The binder covers a patch of β-strands and adjoining loops on a cupin domain-containing protein from Burkholderiaceae, where hydrophobic side chains lie among polar and charged ones. The starting design, a 64-residue minibinder with three helices, also rests against the target's N-terminal segment. Nothing here has been tested at the bench: the structures and all effects on binding are computed predictions.

Target sequence: MSRIKTAVAALMFTLCGVAHADDTGQEKIQPVMRQAIPEAAGKNVLVATVSYAPGQASEAHMHRGSVFAYVLEGHVVSQLEGSAAKTYGPGESWYEAPGSHHLVSRNASAVEPAKLLVMAFVGERDPVKLPIPK

Starting binder sequence: QPFSEEELEEILEEVMEKLEQNENRAEAFDALMEMMQSAQANVGSEASRRLLERINRILAYYFF

Backbone model:
């Protein structure tokens, strides 16, 4: 990975602003941190924010480890398989057990953005996100 | 001299290859985070914007 770190340094162009590329329908991921968990050998926590423009959704998926989600802004509809869909607002949270199928994750609003803080616990060689098996 | 768009593409393809092989996942996440943070500090260029979109797709596909 040394070439990747070199490329990052070389990409340090000048200054200012945040790109506003809301042109594809893809949710926006901002990584926050990664931390190895000393009390749980071989585990890491990955932390990111997930932003949904009005009407945006993630594809159905699953995670190999625990996932915690917390609503920072707006309202998000979330449904795990086996449960009813629920709309979550700012300050509310949900838990996804290892291997659970996350059927719906979408912005509840057609006019306002939404944003989640997400923490995923994973093994060093486990996929973090997987499609749901057919 | 900064890396060309082609060199950046090569590096990102290497990261994706390692993710597909389930190798060095922690390092890949760290590298993507560093690249995104650097590109965000230099937003305003077409190259930085395209890089951010590429990194976002990788993060959305493999991580979140």
């Amino acid at each position: 990975m040394s070439r990747i770190k070199t490329a990052v340094a070389a990409l340090m162009f000048t200054l200012c602003g945040v790109a506003h590329a809301d042109d594809t329908g893809q949710e926006k991921i901002q990584p926050v941190m990664r931390q190895a968990i000393p009390e749980a050998a071989g585990k890491n926590v990955l932390v990111a924010t997930v932003s949904y423009a009005p009407g945006q959704a993630s594809e159905a998926h699953m995670h190999r480890g625990s996932v915690f989600a917390y609503v920072l802004e707006g309202h998000v509809v979330s449904q795990l398989e086996g449960s009813a869909a629920k709309t979550y607002g700012p300050g509310e949270s949900w838990y996804e057990a290892p291997g659970s199928h996350h059927l719906v994750s979408r912005n509840a609003s057609a006019v306002e953005p939404a944003k989640l803080l997400v923490m995923a616990f994973v093994g060093e060689r486990d996929p973090v996100k997987l499609p749901i098996p057919k | 001299q900064p890396f060309s768009e082609e060199e950046l593409e090569e590096i990102l393809e290497e990261v994706m290859e390692k993710l597909e092989q389930n190798e060095n996942r922690a390092e890949a996440f760290d590298a993507l985070m560093e690249m995104m943070q650097s590109a965000q500090a230099n937003v305003g260029s077409e190259a930085s914007r395209r890089l951010l979109e590429r990194i976002n797709r990788i993060l959305a596909y493999y991580f979140f």

Each round edits the current lead, initially the starting design, and is compared with it. Edits always refer to binder residues, and they carry forward only when the variant ranks higher.

Round 1 combines I11→D, N56→D and L59→F, and the variant ranks far lower. It has no reliable pose, so only the old contacts can be read. Binder I11 packs against target I4 and A7. In the third helix, N56 hydrogen-bonds to the backbone of target E27 and I29, while L59 lies on target I29 and P31. Charge at a greasy contact, loss of an amide donor and crowding by a ring could each contribute.

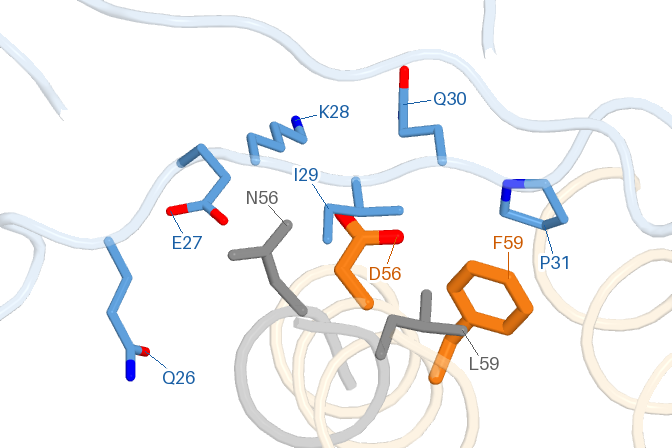
N56→D and L59→F beside target Q26 through P31, with old side chains in gray, new ones in orange and target residues in blue. Throughout, dashed lines are the polar contacts of just the one model drawn; only those that persist from model to model count as bonds in the text.

In round 2, S38→A leaves the ranking essentially unchanged. This second-helix serine only grazes target V8 and M12, and alanine makes no lasting contact, so the hydroxyl appears to matter little.

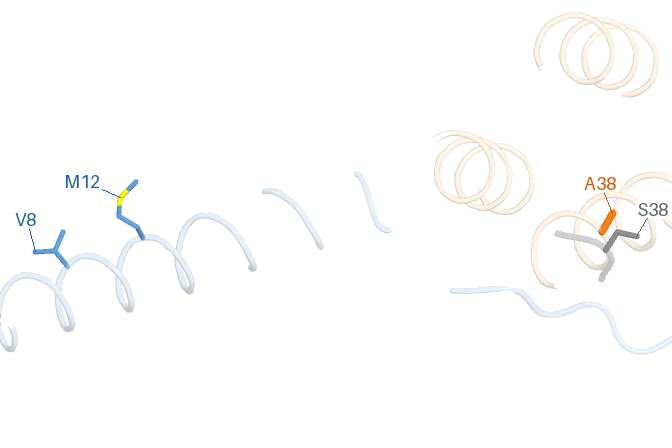
S38→A near target V8 and M12.

Round 3 pairs E14→F with F29→Y and ranks lower. Phenylalanine gives up the salt bridge from binder E14 to target R3. In the second helix, Y29 retains the packing on target P31, R34 and L46 and adds a hydrogen bond to the target V47 backbone. However, the pose shifts and binder Y62 loses its backbone bond with target K129. The added bond does not yield a net gain, though neither edit can be singled out.

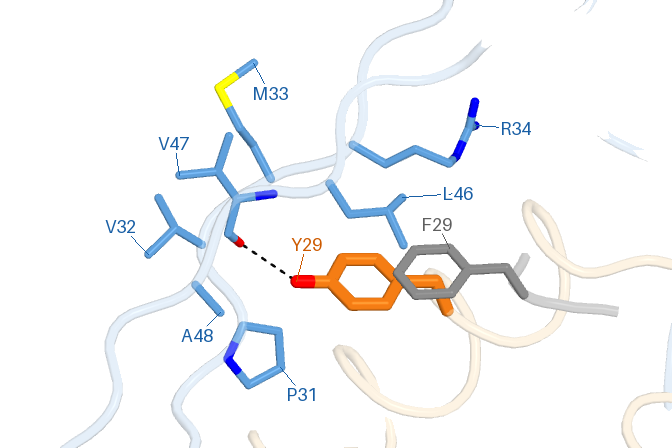
F29→Y among target P31, R34, L46, V47 and their neighbors.

With F3→M in round 4, the design ranks about level with the current lead. The binder's N-terminal loop gives up its packing on target T6, A7 and A10, while binder A60 picks up target Q26. The phenylalanine's contacts therefore seem dispensable.

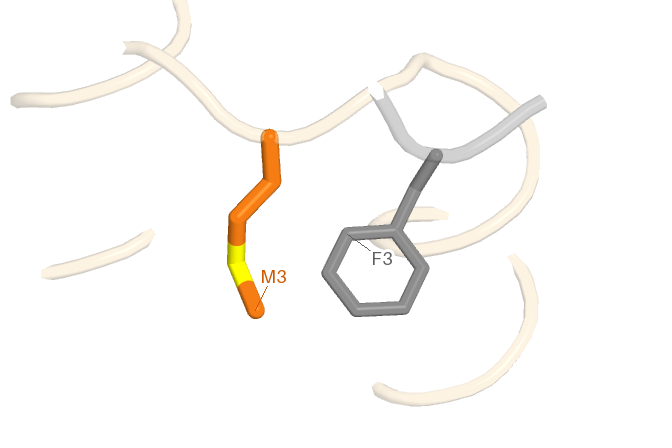
F3→M, with the old binder overlaid on the new pose and no target residue near enough to draw.

Round 5 introduces F29→D and A31→G, which together rank much lower. No dependable pose emerges. Aspartate puts a short, charged side chain where a ring covered target P31, R34 and L46. Glycine removes the methyl group that met target I4 and may also loosen the second helix.

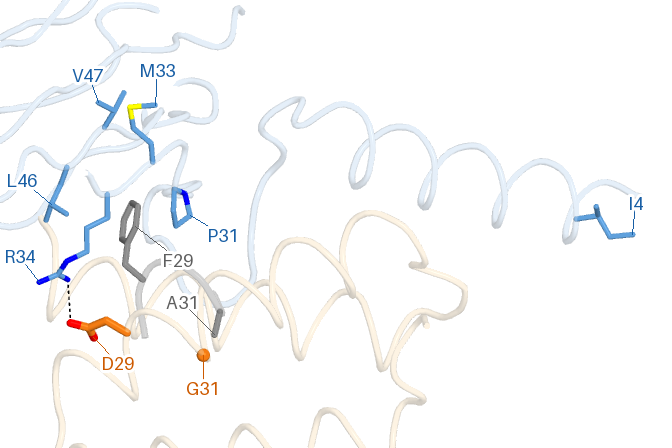
F29→D and A31→G with target I4, P31, R34, L46 and nearby residues.

The edits of round 6, F3→Y, Y62→N and F63→P, also rank far lower. The variant cannot be placed with confidence. In the current lead, binder F3 meets the target's N-terminal segment, Y62 bonds backbone to backbone with target K129, and F63 packs on target L46 and V128. Proline removes that last ring and a backbone NH, plausibly distorting the end of the third helix, but its share of the loss is unknown.

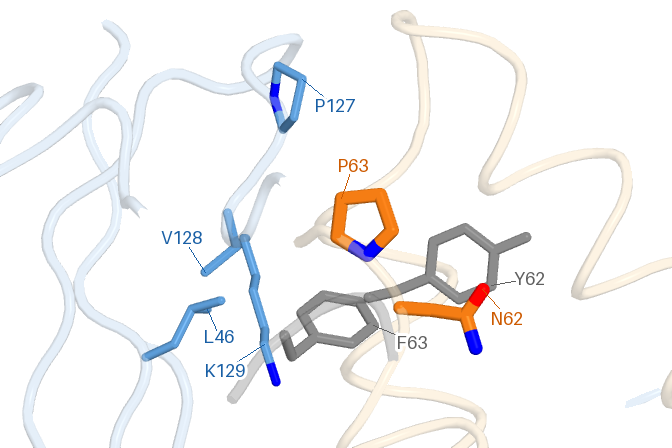
Y62→N and F63→P, overlaid on the earlier pose, near target L46 and P127 through K129.

Round 7 tests E10→D, with no appreciable change in rank. The shorter acid in the first helix no longer forms a salt bridge with target R3, and the pose moves. That bridge apparently adds little to predicted binding.

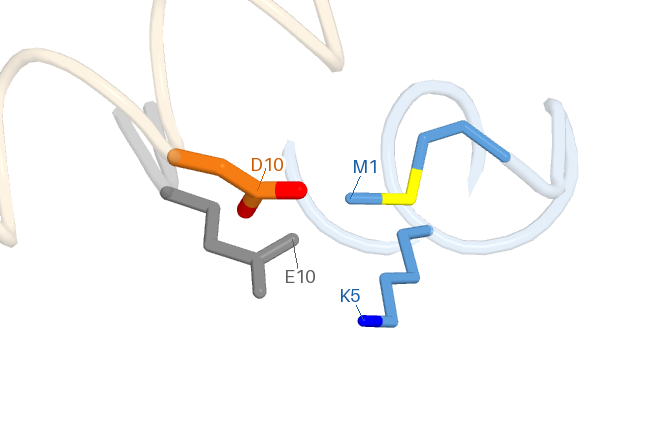
E10→D near target M1 and K5, with the old binder overlaid on the new pose.

In round 8, N56→T and Y61→I rank far below the current lead. Again there is no trustworthy pose. Binder Y61 only brushes target K129, whereas N56 packs on target K28 and bonds to the backbone on either side of it. Threonine may be too short to do this, and both new residues are β-branched, which tends to suit a helix poorly.

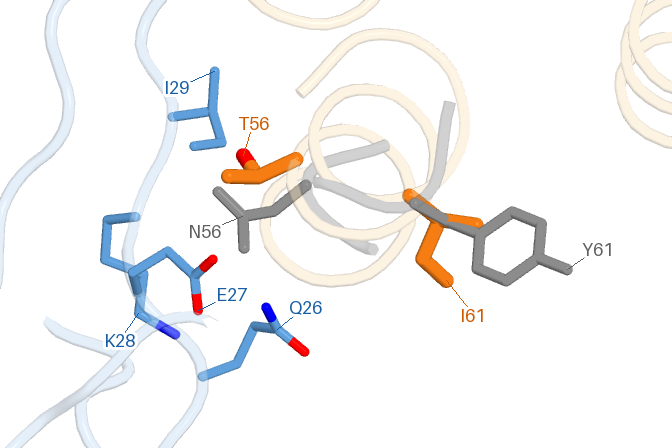
N56→T and Y61→I, overlaid on the earlier pose, beside target Q26 through I29.

Round 9 brings N24→Y and Y61→K; the variant ranks higher and becomes the current lead. Binder N24, in the loop between the first two helices, has no stable contact. Tyrosine there packs on target N44, L46, V122, E124 and V128, hydrogen-bonds to target N44 and pairs its backbone with that of target D126. A ring with a polar tip suits this mixed surface. The pose shifts and binder R25 leaves target P127, while K61 remains as peripheral as its predecessor. The contacts point toward Y24, although the edits are not tested apart.

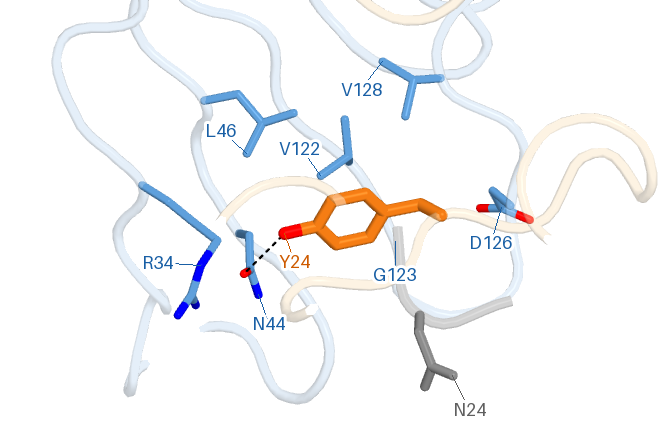
N24→Y among target N44, L46, V122, D126 and V128, with the old binder overlaid on the new pose.

A26→K, F63→L and F64→N, in round 10, rank far lower. The pose becomes uncertain. Binder F63 covers target L46 and V128, and the terminal F64 covers target I29, L46, A48 and V118, so a smaller side chain and a polar one probably leave this hydrophobic patch poorly filled. Lysine also brings positive charge to a position that packs on target R34.

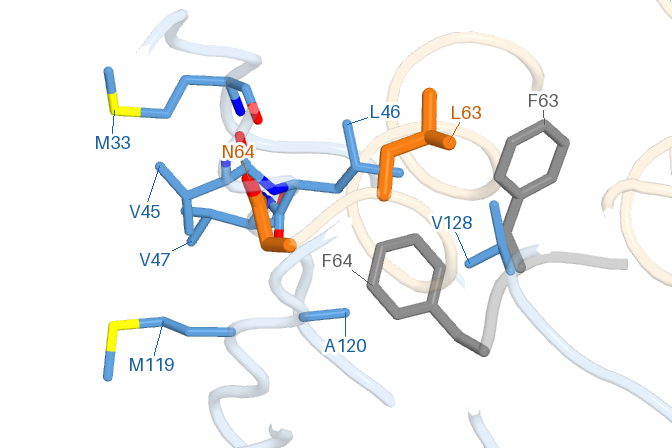
F63→L and F64→N, overlaid on the earlier pose, near target L46, A120, V128 and their neighbors.

Round 11, E23→R, ranks much the same as the current lead. A marginal loop contact with target D126 gives way to packing on target R125. Binder N22 and Y24 also gain hydrogen bonds to the backbone of target K129 and R125, respectively. These additions bring no clear benefit, and the edit is not kept.

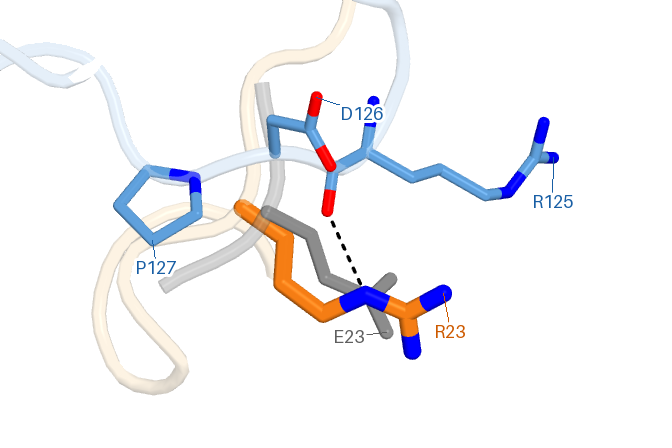
E23→R beside target R125, D126 and P127.

In round 12, A60→R ranks higher and is carried forward. Alanine at this third-helix position offers only a backbone hydrogen bond to target K129. Arginine keeps it, packs on target Q26, E27 and I29, and bonds to the target E27 backbone, a contact that binder N56 loses as the pose shifts. Its length and hydrogen-bond donors seem well matched to this edge of the site. Binder residues 22 to 24 also gain contacts with target R125 and K129, but similar gains in round 11 made no difference, which suggests the arginine's own contacts matter more.

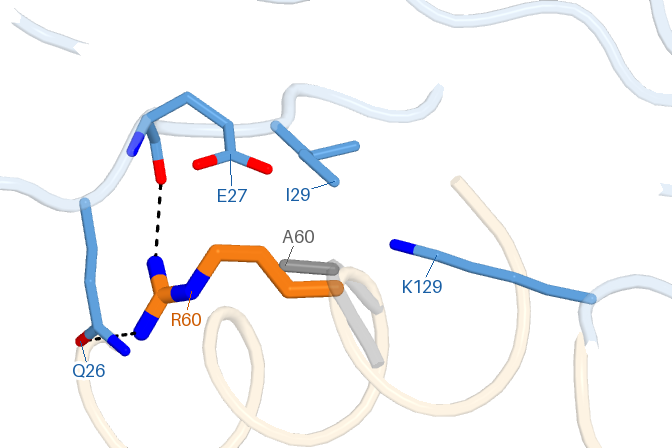
A60→R with target Q26, E27, I29 and K129.

Round 13 applies E20→A, Q21→R and F29→W, and the resulting design ranks higher, becoming the current lead. Binder positions 20 and 21 have no persistent target contact before or after. W29 meets target P31, R34 and L46 as phenylalanine did, possibly covering them more fully with its larger ring. Binder Y24 and F64 now also reach target G123 and A120, respectively. Binder D30 stops packing on target R34, binder M33 leaves target M33, and binder Y62 loses its bond with target K129. The gain belongs to the edits as a set.

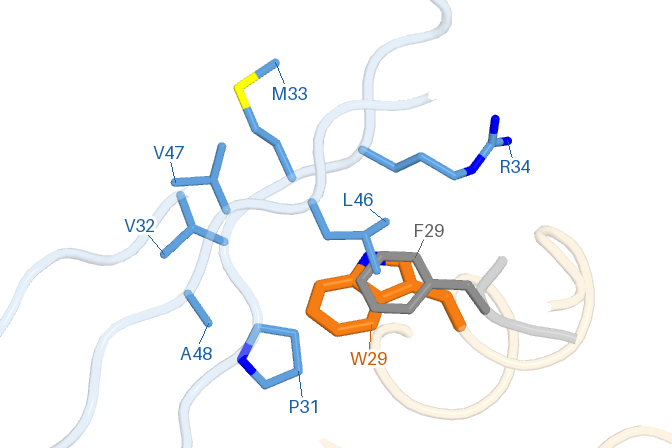
F29→W among target P31, R34, L46 and adjacent residues.

For round 14, Q1→M, R25→P and A26→L give a lower-ranking design. Binder position 1 stays off the target. P25 packs on target R125, which arginine merely skirted, and L26 extends from target R34 to N44 and E124 but lacks alanine's backbone bond to target E124. In the shifted pose, binder W29 reaches target V47 and Y62 regains its bond with target K129. However, binder N22, E23 and Y24 lose their respective links to target K129, R125 and N44.

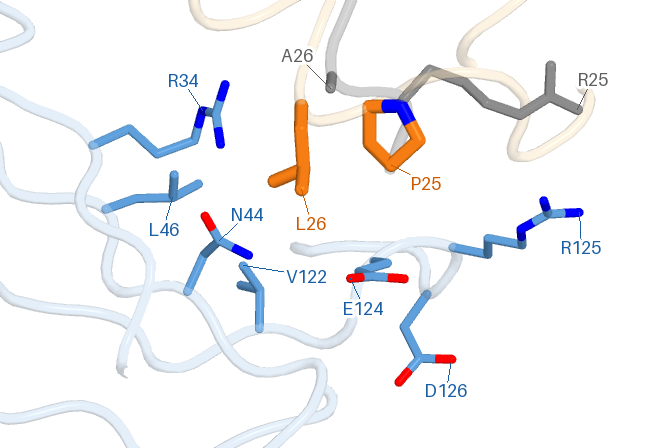
R25→P and A26→L near target R34, N44, E124 and R125, with the old binder overlaid on the new pose.

Round 15 retests Q1→M and A26→L without the proline and still ranks lower. L26 packs on target R34 and N44, and the same links from binder residues 22 to 24 disappear, despite new bonds from binder N22 and R25 to the backbone of target G123 through R125. Leucine may be crowding the neighboring loop, but the edit at position 1 is present too.

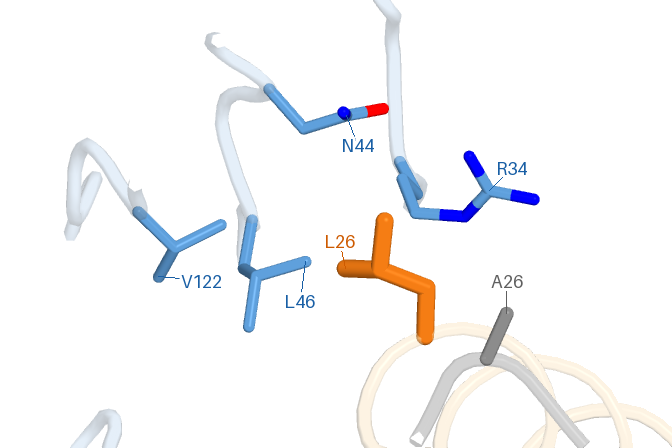
A26→L near target R34, N44, L46 and V122, with the old binder overlaid on the new pose.

Q1→M on its own, in round 16, ranks lower as well. The pose shifts, yet neither residue holds a contact with the target, so the contacts do not explain the drop. The losses in rounds 14 and 15 therefore cannot be pinned on leucine or proline.

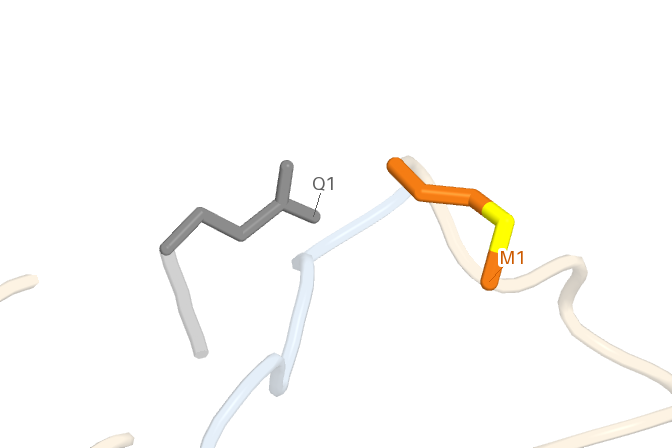
Q1→M, with the old binder overlaid on the new pose and no target residue within drawing range.

Round 17 combines F3→Y and R57→K, and the rank holds about steady. In the current lead neither binder position engages the target consistently, and these conservative edits do not change that.

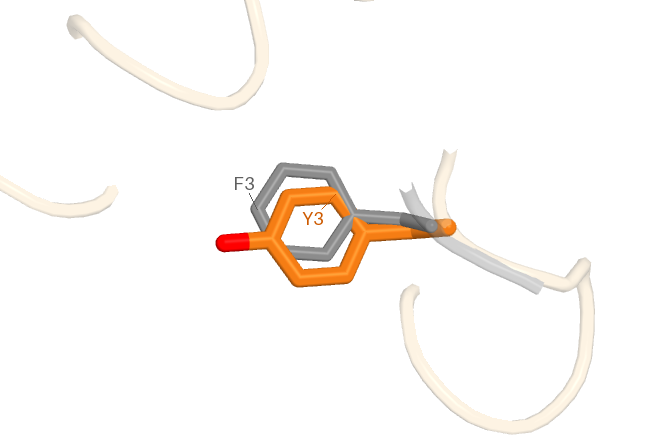
F3→Y, with no target residue close enough to show.

The best design overall comes from round 13 and carries E20→A, Q21→R, N24→Y, F29→W, A60→R and Y61→K. It ranks far higher than the start and has a confidently predicted interface, which no longer includes the target's N-terminal segment.

Final binder sequence: QPFSEEELEEILEEVMEKLARNEYRAEAWDALMEMMQSAQANVGSEASRRLLERINRILRKYFF

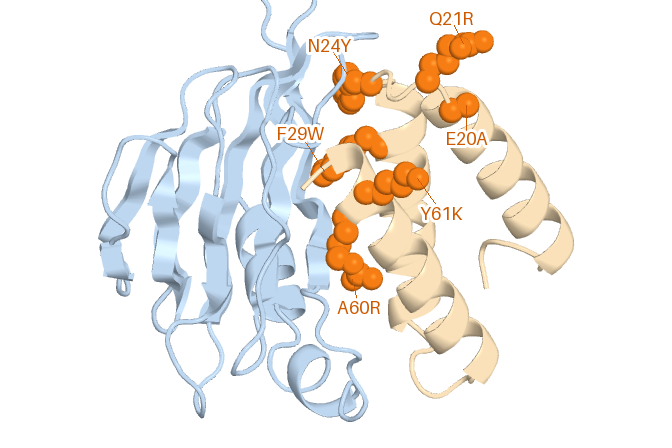
The final complex, with the target in pale blue, the binder in pale orange and side chains that differ from the start as orange spheres.

For this target, the predictions favor a hydrophobic center built from large aromatic side chains: tryptophan at binder position 29 over target P31, R34 and L46, and phenylalanines at 63 and 64 over the patch around target L46. Binder M33, M36 and L59 add nonpolar packing around target P31. At the rim, they favor side chains that both pack and hydrogen-bond, namely tyrosine at 24 against target N44, asparagine at 56 along target K28 and I29, and arginine at 60 against target E27. Binder D30 pairs with target R34 and Q40 bonds to target Q30, though neither is tested by an edit.

The predictions disfavor variants that put aspartate at binder position 29, remove the rings at 63 and 64, or replace N56, although all of that evidence comes from combined edits. Methionine at position 1 is disfavored even alone. Contacts from binder positions 3, 10 and 38 to the target's N-terminal segment appear expendable, and extra contacts do not by themselves raise a design's rank.